Scientist: A tryptophan lies among the loops at this site on galactoside O-acetyltransferase from Bacillota, and an 85-residue minibinder is modelled against it.

The target sequence is MHKIQRLVGKLILTIQYKFEEMAGVYNSSIVNNLAGNAFISGKVKLQYPEHIMIGSNSYVNGGQLIASPNAYIKIGKNCLISYNVHLRTDMHFYKDRKVLIREQGNKEADIIIGDDVWIGYGAQILGGVTLGDGCVIGAGAVVTKDVMPYEVVVGGGQ

The starting binder is MGKVSVKELLKNPELLQEIAEEFTELSDEELYEEVRETVEEADAEELAQLIAQIFARTRGLSPKERMKYWRVMTFFSMVFMELRS

A model of the two together, with the target as the first chain:
Amino acid sequence: MHKIQRLVGKLILTIQYKFEEMAGVYNSSIVNNLAGNAFISGKVKLQYPEHIMIGSNSYVNGGQLIASPNAYIKIGKNCLISYNVHLRTDMHFYKDRKVLIREQGNKEADIIIGDDVWIGYGAQILGGVTLGDGCVIGAGAVVTKDVMPYEVVVGGGQ
Amino acid sequence: MGKVSVKELLKNPELLQEIAEEFTELSDEELYEEVRETVEEADAEELAQLIAQIFARTRGLSPKERMKYWRVMTFFSMVFMELRS
Repeated sequence: MHKIQRLVGKLILTIQYKFEEMAGVYNSSIVNNLAGNAFISGKVKLQYPEHIMIGSNSYVNGGQLIASPNAYIKIGKNCLISYNVHLRTDMHFYKDRKVLIREQGNKEADIIIGDDVWIGYGAQILGGVTLGDGCVIGAGAVVTKDVMPYEVVVGGGQ
Repeated sequence: MGKVSVKELLKNPELLQEIAEEFTELSDEELYEEVRETVEEADAEELAQLIAQIFARTRGLSPKERMKYWRVMTFFSMVFMELRS
């Protein structure tokens, strides 16, 4: 490996970090950043950011925050939402073929996350779920039901 | 430190506190290797409980100090998922 190639590689990574940081500043500014000091990484995909609220000192490191026209994502204070985490307020009704899509309907429901919540790497939170204060969502968990305050949820369907 | 398991850490809160604190000072490469060894035989419940204990400890810390422990927790979560993928 040539010295010049190594130096160029380092420069590329530095530039990529700067772009990601700037995208994070943008992401953090287009949601309802209630205290102005929460941070949403540039790696996070946002939809309907006007329906996303995030409280003081909360961080979203990666994944997707997908709100919808009739539902909100509300995140309390002092939360850490890890990487590859999916929060989605709309139920994507599986197209049981084109004919049946309208018959299945389209469901939207809020996601409400309390204060001091940890959401682990790769977790998914479905619409209509409330995560109680202080709860811990384990890595890879798929959360389909409300989680009580200070409850620890392990992967595999809670 | 490379042979301490999640089970051992869950049984010994003082050791867990010491190890978590030490891990905050490691480089990303060092942290990855230590975490990889630590979680190698853990199951999802054990890891979730470990994370919960570390997370509880961050309450009351300054935002800057909390980020150090949250970084450690993130590595535990990420590496665990990587080893099971």

How does the binder meet that tryptophan?

Colleague: All structures and binding outcomes here are computed, not measured. The tryptophan is the target's Trp118, and the binder reaches it with Ile51 and Phe55 from helix 4 and Met73 and Ser77 from helix 5. Helix 5 also touches the target's Tyr59, Tyr83 and Tyr121.

Scientist: The first step changes the binder by Phe55Gly. What happens?

Colleague: It is predicted to be severely damaging. Phe55 lies against the target's Asp116, Val117 and Trp118, and with glycine the binder can't be placed reliably. Losing the ring probably removes an anchor, and glycine may also loosen the helix.

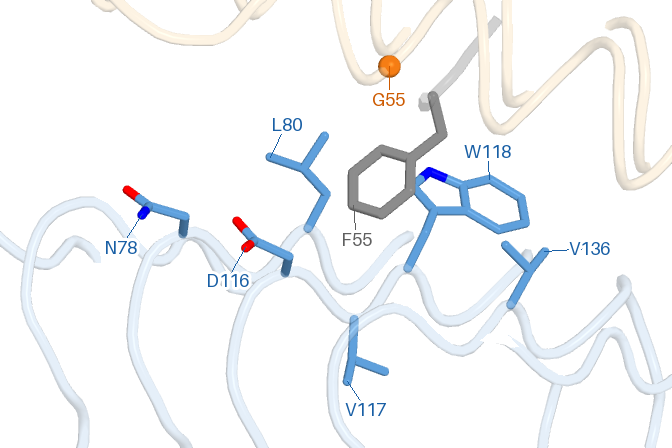
Phe55Gly near the target's Asp116, Val117 and Trp118, with the old side chain gray, the new one orange and target residues blue. Each close-up shows one of several predicted models, with close polar atoms joined by dashes; the text counts only contacts that most of the models share.

Scientist: And Trp70Phe, on helix 5?

Colleague: That is predicted to be advantageous, so it is carried forward. Tryptophan touches the target's Tyr59, Asn78, Cys79 and Leu80. Phenylalanine keeps Tyr59 and Leu80 while reaching Asn61, Ile81, Ser82 and Trp118, suggesting that the smaller ring fits better. The binder's Phe55 also gains Leu80, and its Arg66 now hydrogen-bonds to the backbone of Asn78.

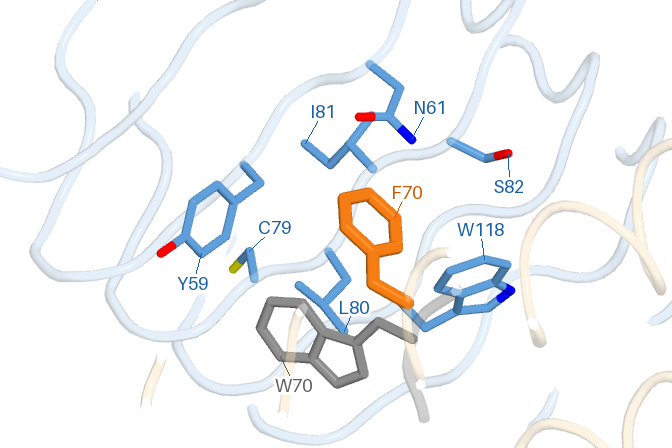
Trp70Phe beside the target's Tyr59, Leu80 and Trp118.

Scientist: What about Leu47Glu, on helix 4?

Colleague: Here it is predicted to be severely damaging. Leucine has no consistent target contact, and glutamate only grazes the target's Ala139. The binder's Arg59 gains a salt bridge to Asp116, but Arg66 loses Asn78 and Phe70 loses Tyr59, so the cost may lie elsewhere in the interface.

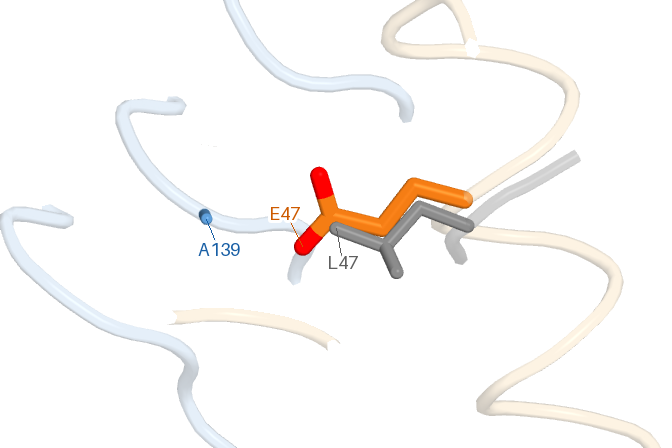
Leu47Glu near the target's Ala139.

Scientist: How does Ile51Met fare?

Colleague: It is predicted to be tolerated, with essentially no change, and isoleucine stays. Isoleucine rests against the target's Trp118, whereas methionine only brushes Trp118 and Val136. Both are hydrophobic, which may be enough here.

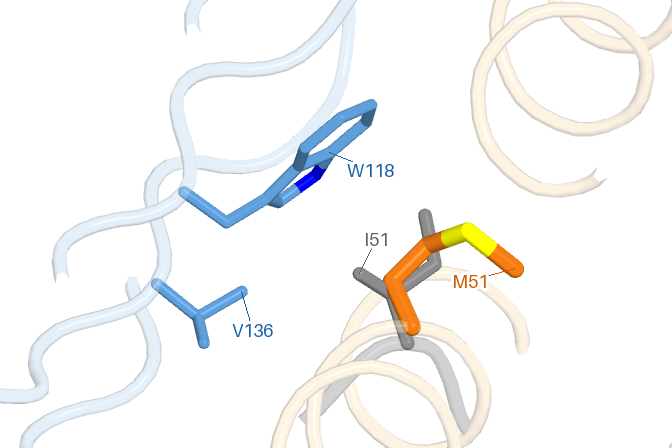
Ile51Met beside the target's Trp118 and Val136.

Scientist: Next is Ala48Tyr, in the same helix.

Colleague: The prediction is that it is severely damaging. Alanine lightly touches the target's Val136, Val152, Val153 and Val154, and with tyrosine no dependable binding arrangement emerges. There is probably no room for a ring against those valines.

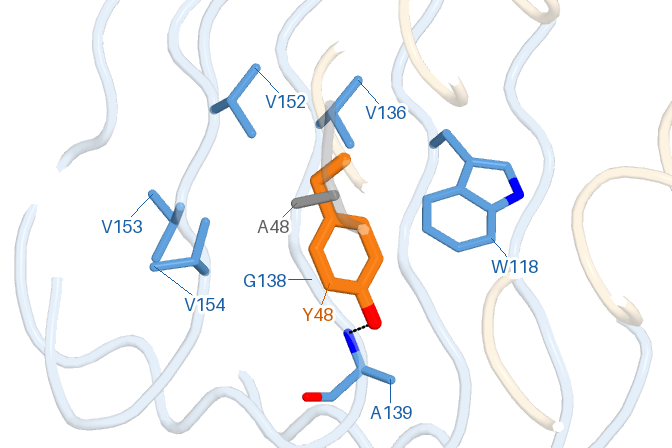
Ala48Tyr near the target's Val136, Val152, Val153 and Val154.

Scientist: And Ala52Val, a turn further along?

Colleague: That is predicted to be damaging. Alanine contacts the target's Val136, and valine adds Val152, so lost contact doesn't explain it. A branched side chain may crowd the spot, and valine suits helices less well than alanine.

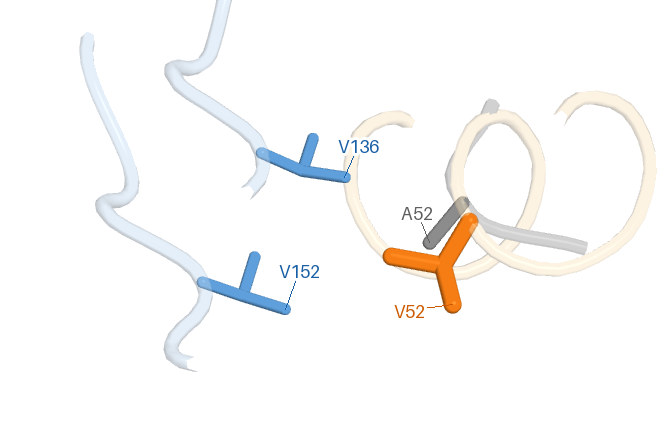
Ala52Val beside the target's Val136 and Val152.

Scientist: Back on helix 5, what does Thr74Glu do?

Colleague: It is predicted to be advantageous and joins Phe70 in the best design so far. Threonine leans on the target's Tyr83. Glutamate keeps that contact and hydrogen-bonds to Asn61 and Ser82, although the binder's Phe70 loses Ile81. Pairing with those polar residues plausibly accounts for the gain.

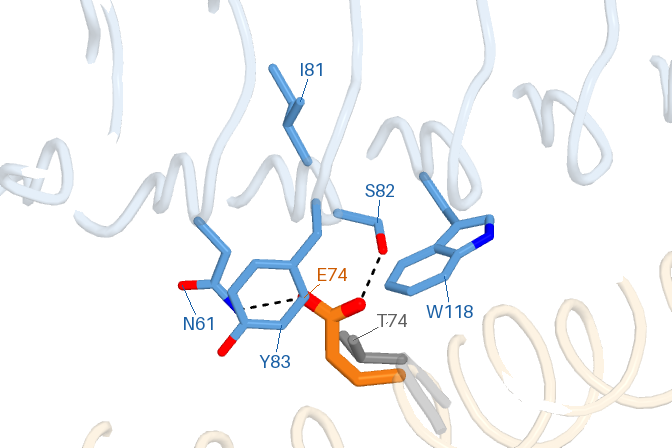
Thr74Glu among the target's Asn61, Ser82 and Tyr83.

Scientist: How about Phe70His?

Colleague: Histidine there is predicted to be damaging. Of the target's Tyr59, Asn61, Leu80 and Trp118, which phenylalanine touches, it keeps only Leu80. A smaller, more polar ring seems a poorer match for this largely hydrophobic patch.

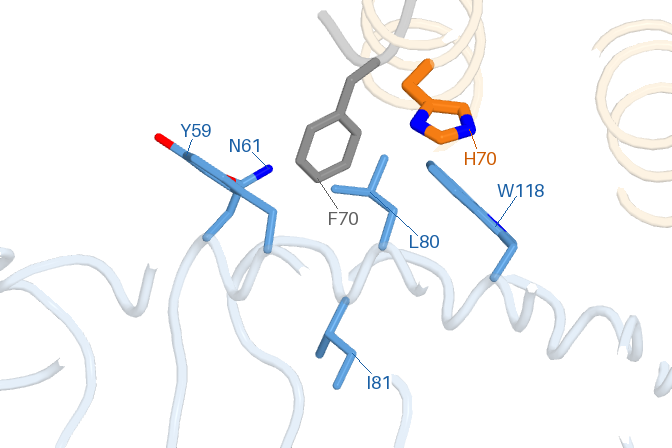
Phe70His near the target's Tyr59, Asn61, Leu80 and Trp118.

Scientist: What if the charge is reversed with Arg66Glu?

Colleague: That is predicted to be severely damaging. Arginine, on helix 5, donates a hydrogen bond to the backbone of the target's Asn78, while glutamate merely skims Leu80. Being shorter and normally an acceptor, glutamate probably can't stand in for it.

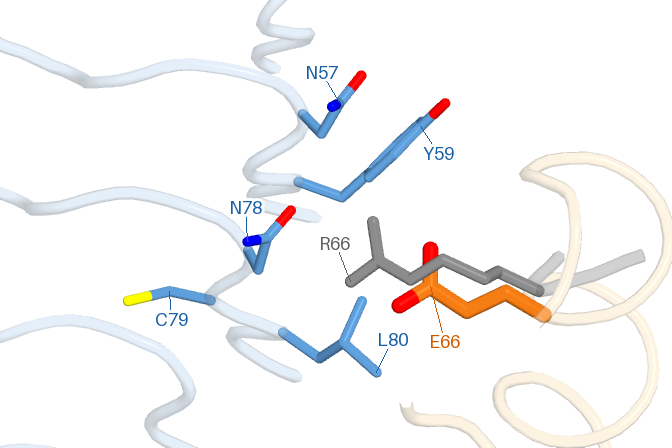
Arg66Glu near the target's Asn78 and Leu80.

Scientist: And Glu74Ser?

Colleague: This substitution is predicted to be tolerated, with no clear difference, so glutamate stays. Serine loses the hydrogen bond to the target's Asn61 but keeps the one to Ser82 and the contact with Tyr83. The binder's Phe70 gains Ile81 and Ser82, which may compensate. Bonding to Ser82 seems to matter more than charge.

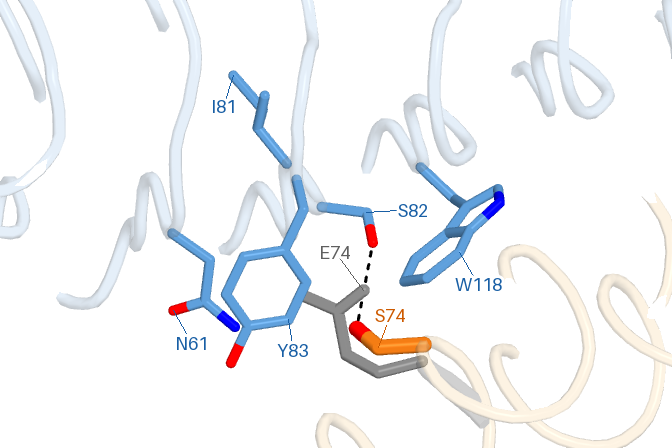
Glu74Ser beside the target's Asn61, Ser82 and Tyr83.

Scientist: What comes of Phe70Val?

Colleague: Valine is predicted to be severely damaging. It holds the target's Leu80 but gives up Tyr59, Asn61 and Trp118. Hydrophobicity alone appears insufficient, and the position seems to need a ring's reach.

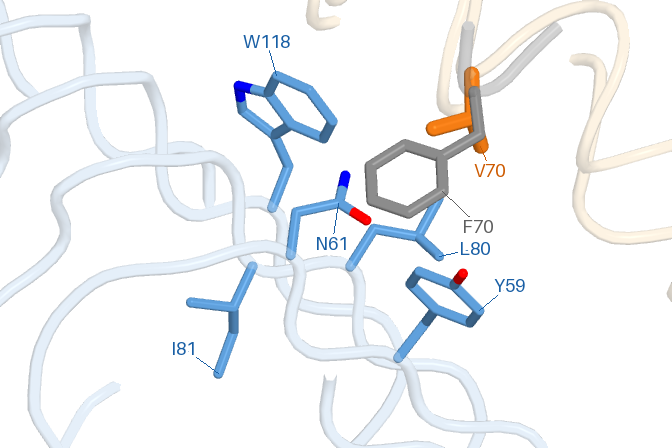
Phe70Val near the target's Tyr59, Asn61, Leu80 and Trp118.

Scientist: Leu47Glu comes up again, now on the design carrying Glu74. What is the outcome?

Colleague: This time it is predicted to be advantageous, and it enters the best design so far. Where leucine has no lasting contact, glutamate hydrogen-bonds to the backbone of the target's Ala139, and the earlier losses at the binder's Arg66 and Phe70 don't recur. Glu74 may steady helix 5, but the contacts don't establish why the result reverses.

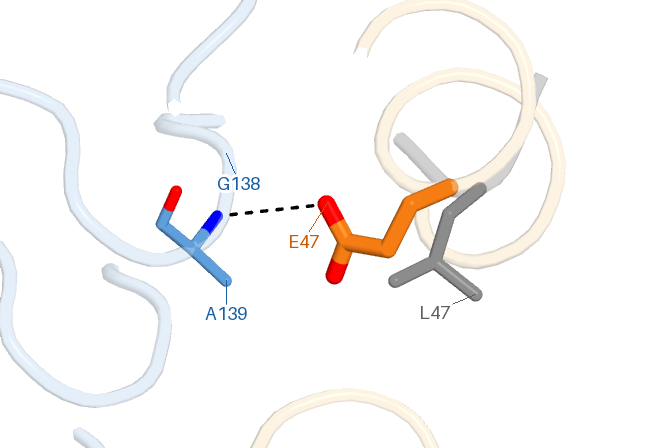
Leu47Glu beside the target's Gly138 and Ala139.

Scientist: What does Phe55Thr do to that design?

Colleague: It is predicted to be damaging. Phenylalanine covers the target's Leu80, Asp116, Val117 and Trp118, whereas threonine has only glancing contact with Trp118 and Val136, probably because it is too short. The binder's Arg66 also loses a hydrogen bond, which by now goes to the backbone of Asn57.

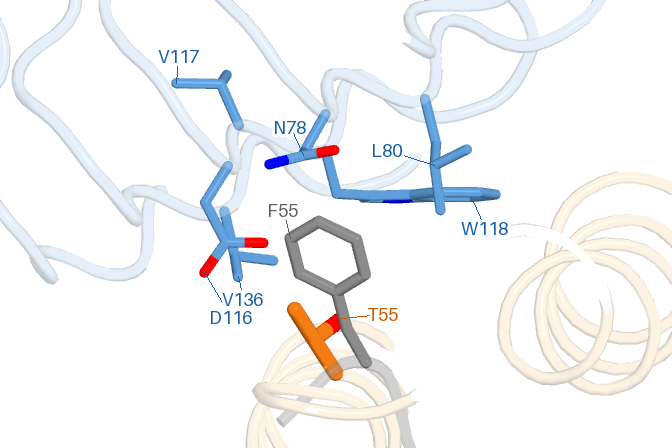
Phe55Thr near the target's Leu80, Asp116, Val117 and Trp118.

Scientist: And Phe55Gly on this newer background?

Colleague: Again it is predicted to be severely damaging. Glycine keeps none of the ring's contacts, and the binder's Phe70 loses the target's Asn61. The substitutions adopted since the first step apparently can't make up for the missing ring.

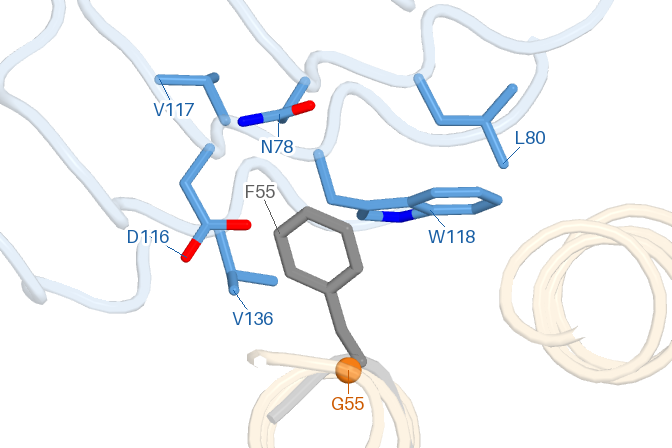
Phe55Gly near the target's Leu80, Asp116, Val117 and Trp118.

Scientist: How does Ile51Arg turn out?

Colleague: Arginine is predicted to be severely damaging. It keeps isoleucine's contact with the target's Trp118 and adds Gly120 and Val136. However, the binder's Arg66 and Ser77 lose their hydrogen bonds to the target backbone, and Phe70 loses Tyr59. A long, charged side chain in this hydrophobic spot may push helix 5 out of position.

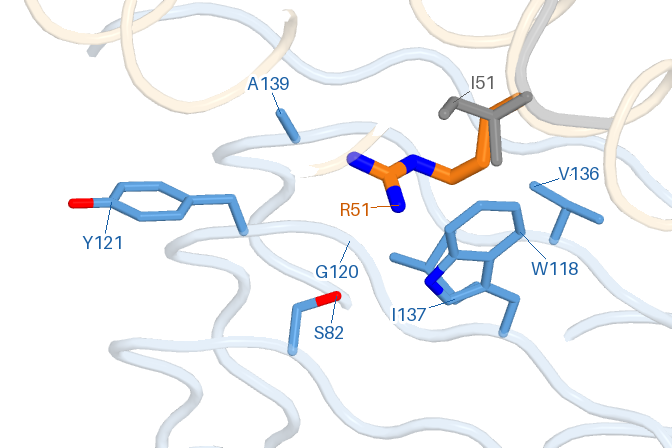
Ile51Arg among the target's Trp118, Gly120 and Val136.

Scientist: What about Phe55Gln?

Colleague: That substitution is predicted to be damaging. Glutamine hydrogen-bonds to the backbone of the target's Asp116 but gives up the ring's packing, and the binder's Phe70 loses Tyr59. A polar bond seems poor payment for that hydrophobic surface.

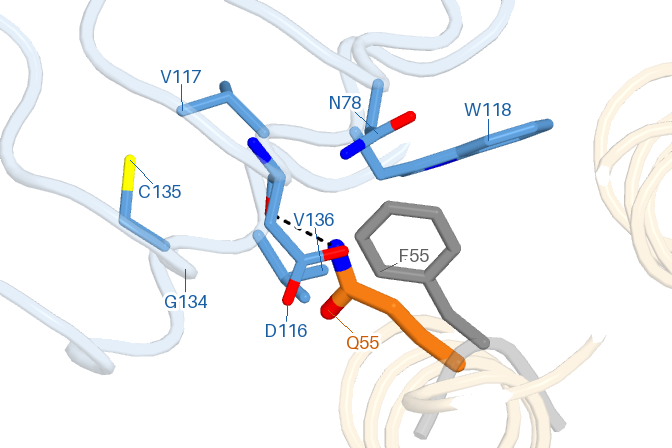
Phe55Gln near the target's Asp116, Val117 and Trp118.

Scientist: And Ser77Phe, on helix 5?

Colleague: It is predicted to be severely damaging. Serine hydrogen-bonds to the backbone of the target's Tyr121, and with phenylalanine the binder's placement becomes uncertain. The ring lacks the hydroxyl and is probably too bulky so near the target's main chain.

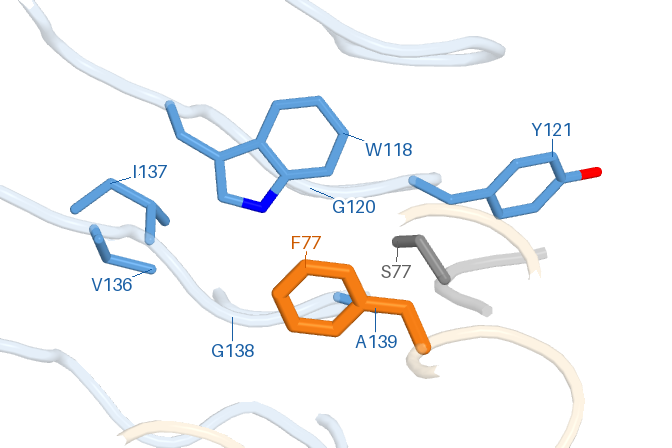
Ser77Phe near the target's Trp118, Gly120 and Tyr121.

Scientist: Which design is best overall?

Colleague: The one with Leu47Glu+Trp70Phe+Thr74Glu. It is predicted to be strongly advantageous relative to the start, and its interface is modelled with confidence.

Its sequence is MGKVSVKELLKNPELLQEIAEEFTELSDEELYEEVRETVEEADAEEEAQLIAQIFARTRGLSPKERMKYFRVMEFFSMVFMELRS

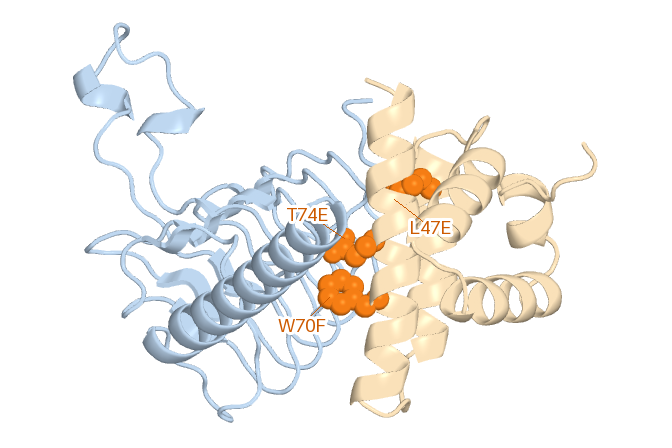
The whole final complex, with the target pale blue, the binder pale orange and the side chains that differ from the start as orange spheres.

Scientist: So what does this target want from a binder?

Colleague: The predictions favor phenylalanine at binder positions 55 and 70, both against the target's Leu80 and Trp118, with isoleucine or methionine at 51. The binder's Met67, Met73, Met78 and Met81 add contact with the target's aromatic residues, though none is varied.

Around that core, they favor hydrogen bonds: Arg66 and Ser77 to the target backbone, and glutamate or serine at 74 to the target's Ser82. Glutamate at 47, reaching the backbone of the target's Ala139, is favored only in the design that already has Glu74.

They argue against smaller or polar replacements for either phenylalanine, arginine at 51, glutamate at 66, and added bulk at the binder's Ala48, Ala52 or Ser77, where small side chains appear to let the helices lie close to the target.